User: I have two sequences in front of me and want to learn what makes a binder better against this target.
The target, a DUF3024 domain-containing protein from Vibrio: MGLVSLLQRQVESRAESICKVRNQNTPAELGKARYEVIDNGVIFIKQHFLLDSAHCDYMDYIAKLSWCANTQRWQLFIPHETQIDTWIPYPFLPHSTDLTALIREIDKDPKQMFWSD
The starting binder, a 69-residue minibinder: NKLEELEAIAEQFLPAFLEMLAAEAAEEASASRRDRRRGSRNLRIRRRRRRRRFFRLFFEQLLEVLRSQ

Structure prediction before any mutation:
């Protein structure tokens, strides 16, 4: 298994842990944290459900966390405010060689840019 | 210099805010009938979240200029 595959498994494991802990601590009525796997990272999402079903009513994109092989750094993005399907760098910690630092930023949300309603 | 950076941020505020309102209107216009019935709550949640993130980002940009250097 190559280095990129190891990095991908690590970020997926960290994303799973964030979502699990948040969902344990947050009522489902406020939305559920989830993540999607992408080729070189994950996208965090928040799912909102209909009161009378398990069907997802809609999804909000929260953050994208992506490995950049050219710079050997993890990059952290947030959705563009107005352009659909567009990601912009998270301005307060846009990249790091330390995955744990970026994971903590997403988890603790100190600027209230990710999970807060 | 800091003053120029602050002025640039402030000058972009109104156009960016208007662009956000236009995106909200387009989102509402494209909403399905089912989304409108249940989605008025969902649209309110998304709108409030988008607006809070917009003002948060704007405020933090100003603070970053003031802290920098």
């Amino acid at each position: 298994m190559g280095l990129v595959s190891l990095l991908q498994r690590q970020v997926e494991s960290r994303a799973e842990s964030i979502c699990k802990v948040r969902n344990q601590n947050t009522p489902a009525e406020l939305g559920k944290a989830r993540y999607e796997v992408i080729d070189n990272g994950v996208i965090f999402i928040k799912q909102h459900f209909l009161l009378d079903s398990a069907h997802c009513d809609y999804m909000d994109y929260i953050a994208k966390l992506s490995w950049c092989a050219n710079t050997q750094r993890w990059q952290l993005f947030i959705p563009h405010e107005t352009q659909i399907d567009t990601w912009i760098p998270y301005p307060f910690l846009p990249h790091s060689t330390d995955l744990t630092a970026l994971i903590r930023e997403i988890d603790k949300d100190p600027k209230q840019m990710f999970w807060s309603d | 210099n800091k003053l120029e950076e602050l002025e640039a941020i402030a000058e972009q505020f109104l156009p960016a805010f208007l662009e956000m309102l236009a995106a909200e209107a387009a989102e509402e216009a494209s909403a399905s009938r089912r989304d409108r019935r249940r989605g008025s709550r969902n649209l309110r949640i998304r709108r409030r979240r988008r607006r809070r993130r917009f003002f948060r980002l704007f405020f933090e940009q100003l603070l970053e200029v003031l802290r920098s250097q």
Which part of the target matters here?

Reply: Watch a surface built from strands and neighbouring loops. It has greasy residues (Leu50, Ile78, Pro91, Phe92, Met113), acids (Asp57, Asp60, Glu81, Asp117), and the positive Lys46 and Lys111, with Tyr58, His48 and Thr82 among them. The binder offers two helices. Everything said here about binding, structures and outcomes alike, is computed, not measured. For the starting binder, the model settles on no trustworthy placement against the target.

User: Consider glutamate 19 to aspartate, on the binder's first helix. Does it raise, lower, or preserve binding to the target?

Reply: It is predicted to preserve it, so the starting design remains the running best. Neither version has a reliable placement, so there are no contacts to compare. The change keeps the negative charge and shortens the side chain, which may be why little shifts.

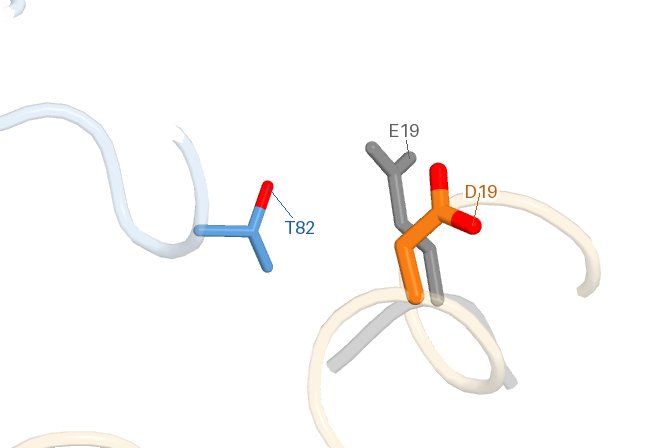
Glutamate 19 to aspartate near the target's Thr82, with the old side chain gray, the new one orange and the target blue. The close-ups each come from a single predicted structure, whose polar contacts are dashed; only those that persist from model to model count as bonds in the text.

User: I would like to ask, if you don't mind, whether arginine 49 to tyrosine, on the second helix, is bad news for the binding of the binder.

Reply: Yes, the prediction is bad news, and the change is dropped. The placement is unreliable before and after, so contacts can't explain the result. One plausible factor is charge: tyrosine gives up arginine's positive charge, and this target surface has several acids.

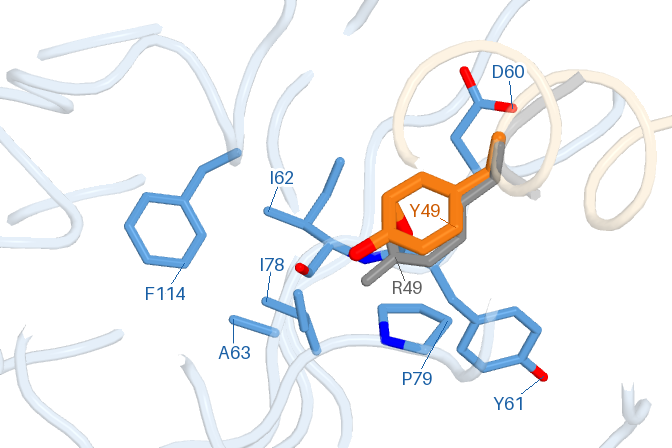
Arginine 49 to tyrosine, with the old binder laid onto the new pose, near the target's Asp60, Ile62, Pro79 and Phe114.

User: Please excuse the basic question, but what does changing alanine 23 to leucine on helix one, together with glutamine 61 to leucine on helix two, do to affinity for the target?

Reply: It raises it, by prediction, and this variant becomes the running best. Now there are contacts to read: Leu23 rests against the target's Thr82, and Leu61 against Pro91 and Phe92. Larger, greasier side chains probably suit those neighbours, but the two changes came together, so neither can claim the gain.

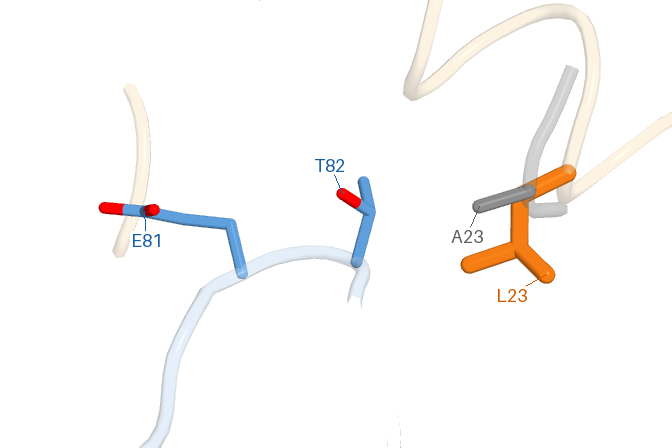
Alanine 23 to leucine, with the target's Glu81 and Thr82.

User: Assess whether the asparagine 42 to isoleucine variant, on helix two, is likely to gain or lose affinity for the target.

Reply: Likely to gain affinity, according to the prediction, and it becomes the running best. Asn42 touched the target's Leu50; Ile42 keeps that contact and adds Tyr58. The polar amide probably had less to offer these neighbours than a greasy side chain does. Elsewhere, the binder's Arg49 picks up hydrogen bonds to the backbone of Phe114 and Ser116. This was a single change, so the predicted gain belongs to it.

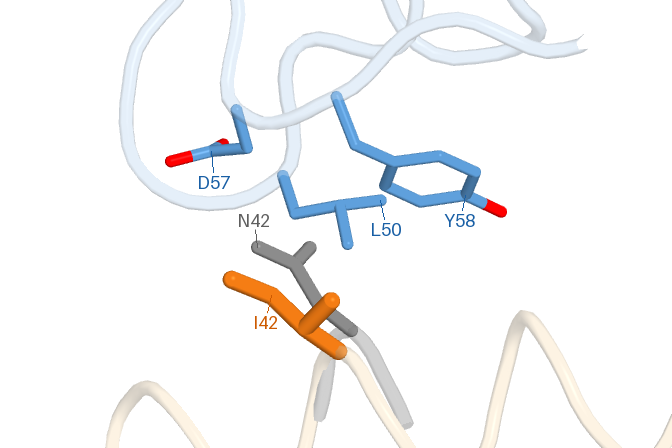
Asparagine 42 to isoleucine beside the target's Leu50, Asp57 and Tyr58.

User: Consider four changes on helix two: arginine 52 to histidine, leucine 57 to asparagine, leucine 61 to isoleucine and glutamate 64 to glutamine. Do they raise, lower, or preserve binding to the target?

Reply: They lower it, with a large predicted drop, and the running best stands. Before, Arg52 lay against the target's Asp117, Leu57 against Pro91, Phe92 and Met113, and Leu61 against Pro91 and Phe92, while Glu64 touched Phe92 and formed a salt bridge with Lys111. Afterwards no placement is reliable. Losing charge and greasy surface together may be the cause, but the blame can't be divided.

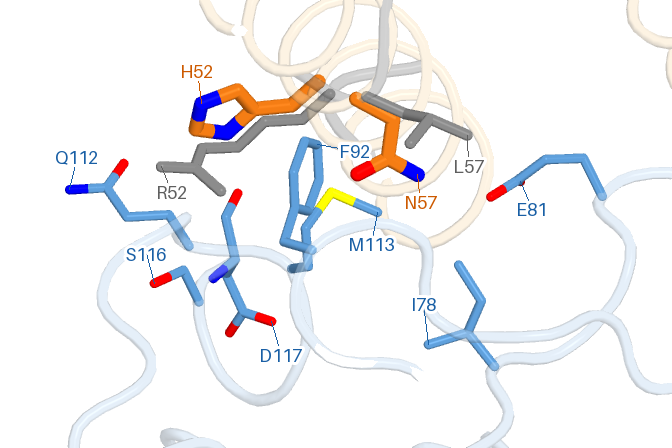
Leucine 57 to asparagine and arginine 52 to histidine, with the variant laid onto the earlier design's pose, near the target's Phe92, Met113 and Asp117.

User: I'd also ask whether glutamate 19 to aspartate, now paired with arginine 52 to phenylalanine, is bad news for the binder.

Reply: Yes, very bad news in the prediction, and the pair is not kept. Glu19 had been hydrogen-bonding to the target's Thr82 and Arg52 had been lying against Asp117; the variant has no dependable placement. Phenylalanine can't offer Asp117 a positive charge, which may matter. The aspartate made little difference alone, but that was in the starting design, before this contact could be seen, so its share is unclear.

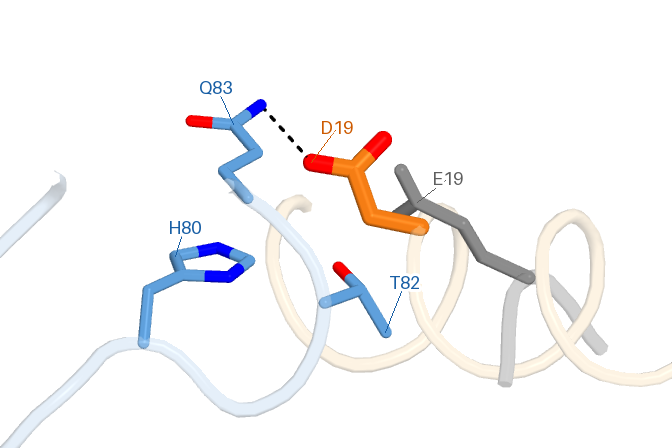
Glutamate 19 to aspartate, with the target's His80, Thr82 and Gln83.

User: What do phenylalanine 54 to isoleucine and glutamate 64 to methionine, both on helix two, do to affinity for the target?

Reply: Together they reduce it sharply, by prediction, and the running best is unchanged. Phe54 had only a marginal contact with the target's Glu81. Glu64 had more: it touched Phe92 and held a salt bridge with Lys111. The variant loses its reliable placement. Methionine has no charge to pair with Lys111, a likely part of the problem, though the pair was never separated.

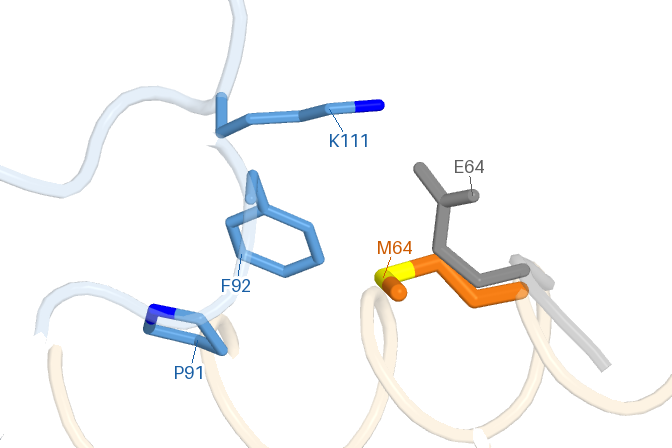
Glutamate 64 to methionine, with the target's Pro91, Phe92 and Lys111.

User: Is the variant with isoleucine 45 to histidine and glutamate 60 to asparagine, again on helix two, likely to gain or lose affinity?

Reply: Likely to gain a great deal, the model predicts, and it becomes the running best. Ile45 touched only the target's Leu50; His45 keeps that, reaches His48 and hydrogen-bonds to Tyr58. Glu60 had a salt bridge with Lys111; Asn60 gives that up for a hydrogen bond to Lys111's backbone, still touching Phe92. Around them, Arg49 gains His48, Arg53 gains Met113 and Arg56 gains the backbone of Gln112, while Arg52 lets go of Asp117. Polar groups that can also hydrogen-bond seem to suit this mixed surface, but the two changes share the credit.

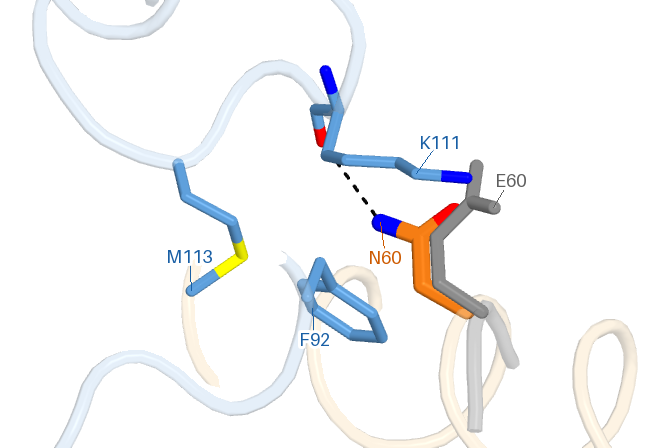
Glutamate 60 to asparagine, with the target's Phe92, Lys111 and Met113.

User: Consider arginine 50 to valine with glutamate 64 to lysine. Does that raise, lower, or preserve binding?

Reply: It is predicted to lower it severely, so neither change is carried forward. Arg50 was only grazing the target's Glu81, and Glu64 was resting on Phe92; no trustworthy placement survives. Lysine at 64 puts a positive charge near the target's Lys111, where repulsion is a reasonable suspicion, but valine 50 came along too.

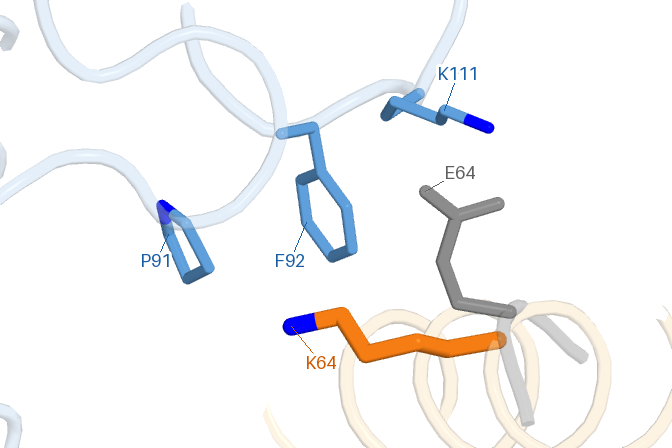
Glutamate 64 to lysine, with the variant laid onto the earlier design's pose, near the target's Pro91, Phe92 and Lys111.

User: Would arginine 49 to alanine plus arginine 53 to leucine be bad news for the binder?

Reply: Yes, the prediction falls a long way, and the running best stays. Arg49 had salt bridges with the target's Asp60 and Asp117, a contact with His48 and a hydrogen bond to Phe114's backbone, despite the like charge of Lys46 nearby. Ala49 merely grazes Ser116. Arg53 had a salt bridge with Glu81 and hydrogen bonds to the backbone of Pro79 and Met113; Leu53 keeps only its contact with Met113. Arg56 also trades several backbone hydrogen bonds for one to Gln112's side chain. Removing two positive charges from an acidic neighbourhood probably hurts, though the contacts can't show which loss matters more.

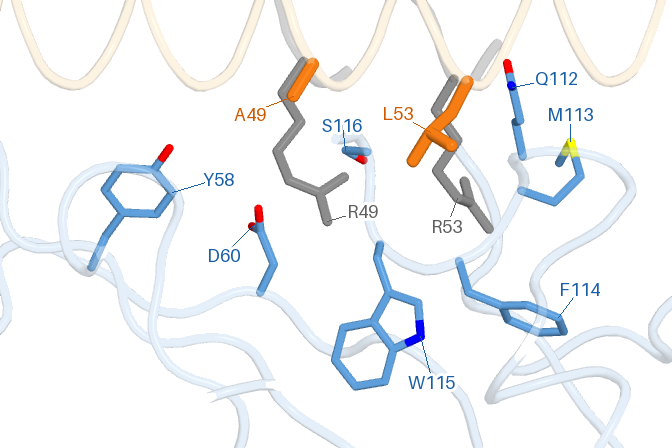
Arginine 49 to alanine and arginine 53 to leucine, near the target's Asp60, Met113, Phe114 and Ser116.

User: What about methionine 20 to phenylalanine on helix one, with isoleucine 42 to serine, histidine 45 to aspartate and asparagine 60 to histidine on helix two? What do they do to affinity?

Reply: They reduce it greatly, by prediction, and all four are discarded. Met20 had little contact with the target's Thr82. Ile42 had Leu50, Asp57 and Tyr58; His45 had His48, Leu50 and Tyr58; Asn60 had Phe92 and Lys111. None of this remains in a dependable placement. Small, polar serine is a poor stand-in for isoleucine beside Leu50, a possible contributor among four.

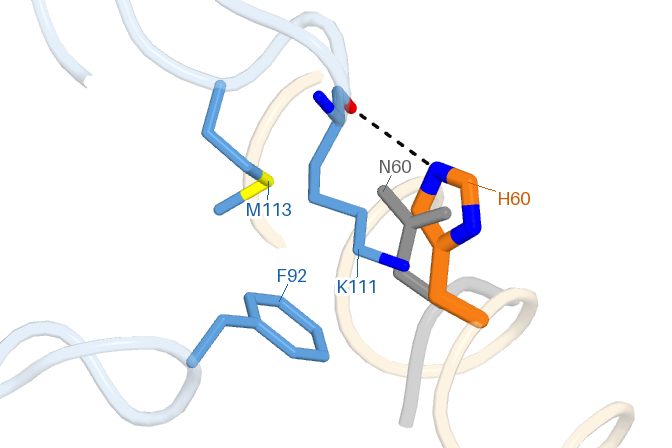
Asparagine 60 to histidine, with the target's Phe92, Lys111 and Met113.

User: Assess arginine 49 to lysine, arginine 50 to phenylalanine, arginine 53 to leucine and asparagine 60 to proline. Likely to gain or lose affinity?

Reply: Likely to lose a lot of affinity, in the prediction, and the running best holds. The former contacts of Arg49 with Asp60 and Asp117, of Arg53 with Glu81, and of Asn60 with Lys111's backbone all go, along with any reliable placement. Lys49 keeps the positive charge, so a lost charge at 49 can't be the explanation here. Proline often disrupts a helix, which may contribute, but nothing here isolates it.

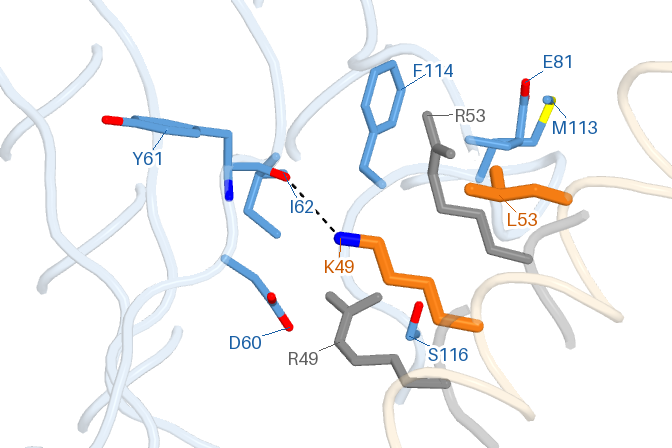
Arginine 49 to lysine and arginine 53 to leucine, near the target's Asp60, Glu81, Met113 and Phe114.

User: Consider glutamate 64 to aspartate by itself. Does it raise, lower, or preserve binding?

Reply: It is expected to preserve it, and the running best is not replaced. Glu64 touches the target's Phe92; Asp64 does too, and adds a salt bridge with Lys111. Both side chains are acidic, which likely explains the tolerance. The extra salt bridge brings no clear predicted benefit.

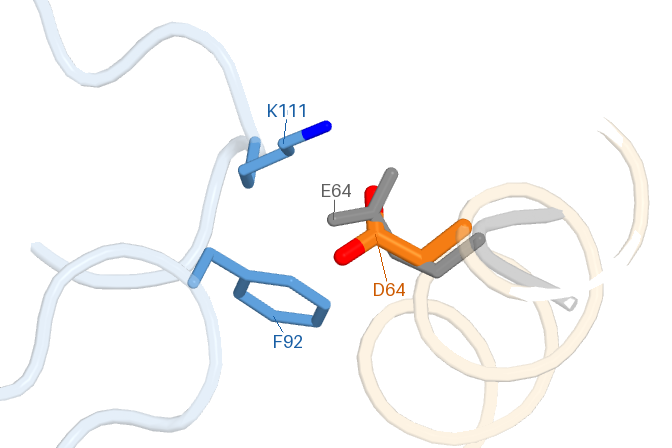
Glutamate 64 to aspartate, with the target's Phe92 and Lys111.

User: Is glutamate 19 to tyrosine, with histidine 45 to asparagine, bad news?

Reply: Yes, strongly so in the prediction, and the pair is left behind. Tyr19 still touches the target's Thr82 but loses the hydrogen bond. Asn45 keeps the hydrogen bond to Tyr58 but loses His48 and Leu50, perhaps because it is smaller than histidine. Nearby, Arg49 loses His48 and Arg53 its salt bridge with Glu81, while Met20, Arg38 and Arg41 find new contacts that don't rescue the prediction.

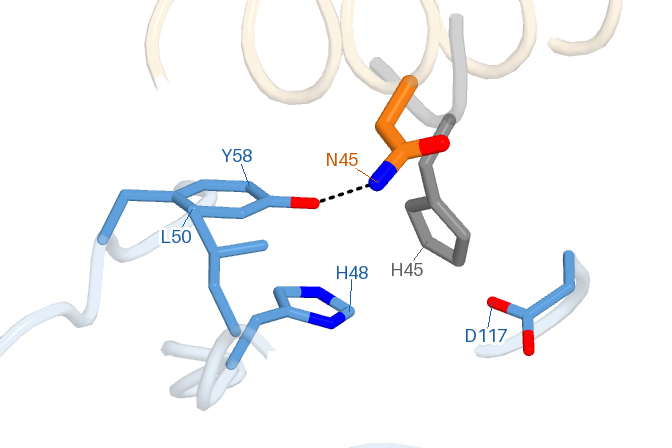
Histidine 45 to asparagine, with the target's His48, Leu50, Tyr58 and Asp117.

User: And what does phenylalanine 59 to glycine, on helix two, do to affinity?

Reply: It leaves it about the same, by prediction, so the running best stays put. Neither residue has a steady contact with the target, which fits the flat result.

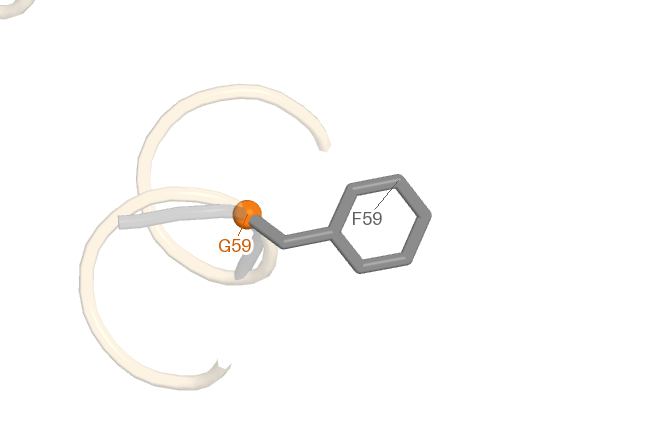
Phenylalanine 59 to glycine, with no target residue close enough to be drawn.

User: Assess glutamate 19 to tyrosine, isoleucine 42 to valine, arginine 46 to methionine and phenylalanine 54 to tryptophan. Likely to gain or lose?

Reply: Likely to lose heavily, the model says, and none is adopted. Tyr19 loses the target's Thr82 altogether, and Leu57 lets go of Glu81. Yet Val42 keeps Leu50, Asp57 and Tyr58 and adds Leu51, Met46 stays on Tyr58, and Trp54 stays on Glu81. These contacts don't account for so large a drop.

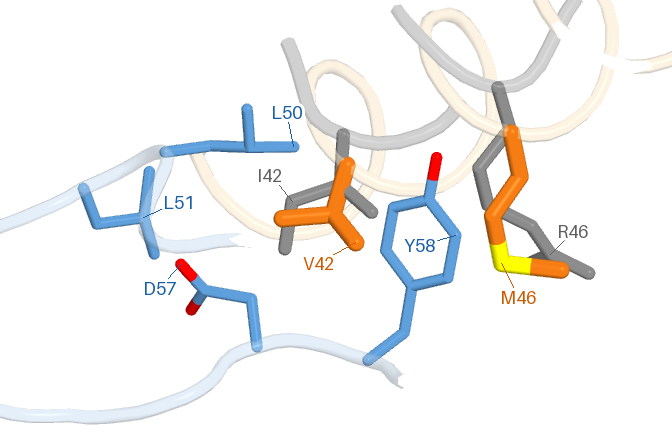
Isoleucine 42 to valine and arginine 46 to methionine, with the target's Leu50, Leu51, Asp57 and Tyr58.

User: Consider leucine 3 to glutamate, alanine 16 to leucine and leucine 18 to proline on helix one, with glutamate 64 to aspartate on helix two. Raise, lower, or preserve?

Reply: Raise, by prediction, and this variant becomes the running best. Ala16 only skimmed the target's Thr82; Leu16 settles against both Glu81 and Thr82, probably because it is larger. Positions 3 and 18 have no steady target contact before or after. Asp64 regains the salt bridge with Lys111, but alone it changed little. Leu57 also gains Ile78. Leu16 is the likeliest contributor, though no variant isolates it.

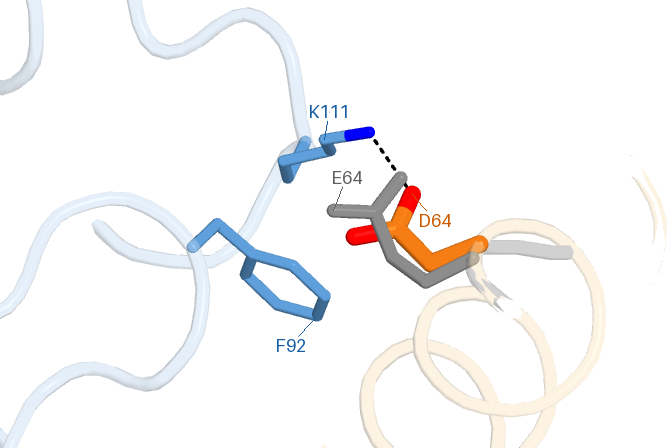
Glutamate 64 to aspartate in the four-change variant, with the target's Phe92 and Lys111.

User: Would leucine 16 to methionine, arginine 41 to serine, arginine 49 to glycine and leucine 57 to serine be bad news?

Reply: Yes, very bad in the prediction, and the running best survives. Leu16 had the target's Glu81 and Thr82; Arg41 had Leu51 and a hydrogen bond to Leu50's backbone; Arg49 had salt bridges with Asp60 and Asp117, among other contacts; Leu57 sat among Ile78, Pro91, Phe92 and Met113. No reliable placement remains. Glycine has no side chain to replace arginine's charge, a likely loss, but one of four.

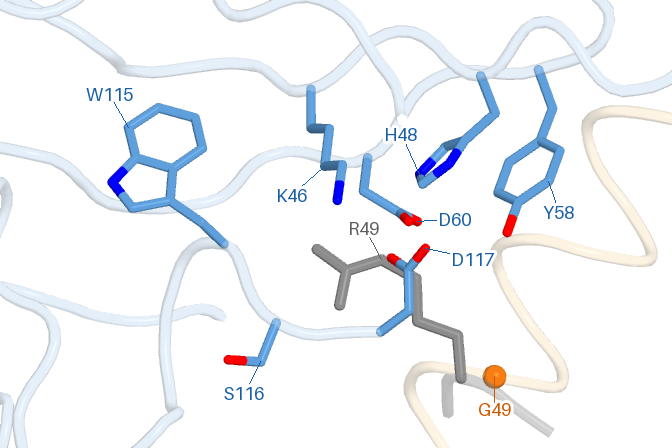
Arginine 49 to glycine, with the variant laid onto the earlier design's pose, near the target's Lys46, His48, Asp60 and Asp117.

User: So which design finishes on top?

Reply: The one with Glu3, Leu16, Pro18 and Asp64, built on the earlier gains at 23, 61, 42, 45 and 60. It is predicted to be far better than the start, with a confident modelled interface. Whether it really binds is unknown.
The final design: NKEEELEAIAEQFLPLFPEMLALEAAEEASASRRDRRRGSRILRHRRRRRRRRFFRLFFNLLLDVLRSQ

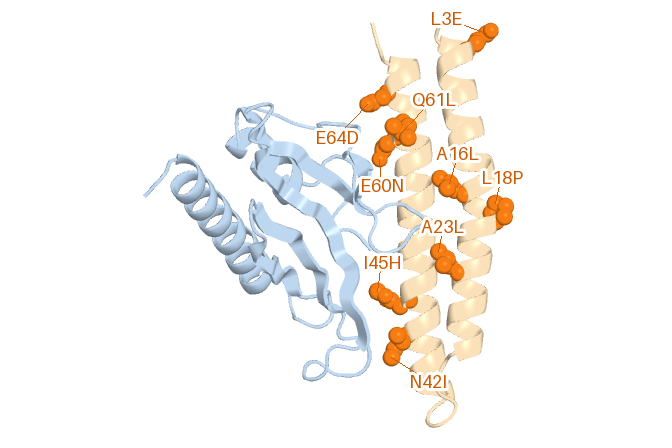
The whole final complex, with the target pale blue, the binder pale orange, and side chains that differ from the start as orange spheres.

User: What does this target want from a binder, then?

Reply: The predictions favor a second helix that does most of the work. At one end, position 42 wants a greasy side chain against the target's Leu50; isoleucine is the one gain isolated by a single change. Position 45 favors histidine, which serves His48, Leu50 and Tyr58; aspartate and asparagine appear only in losing combinations.

In the middle, keep arginine at 49 and 53 to meet Asp60, Asp117 and Glu81. Every replacement tried there loses, even lysine at 49, though mostly alongside other changes. At the far end, leucines at 57 and 61 suit the greasy patch around Pro91 and Phe92, asparagine at 60 suits Lys111's backbone, and 64 should stay acidic: aspartate is tolerated, while glutamine, methionine and lysine occur only in losing groups.

The first helix plays a smaller part around Thr82, with leucine at 16 and 23 and glutamate at 19. Position 59 seems free to vary, since it makes no steady contact and glycine costs nothing noticeable.

What to avoid, on these predictions, is stripping arginines from the acidic stretch, putting polar residues at 42 or 57, or placing a positive charge near Lys111. Most of those warnings come from grouped changes, so single changes would be needed to settle them.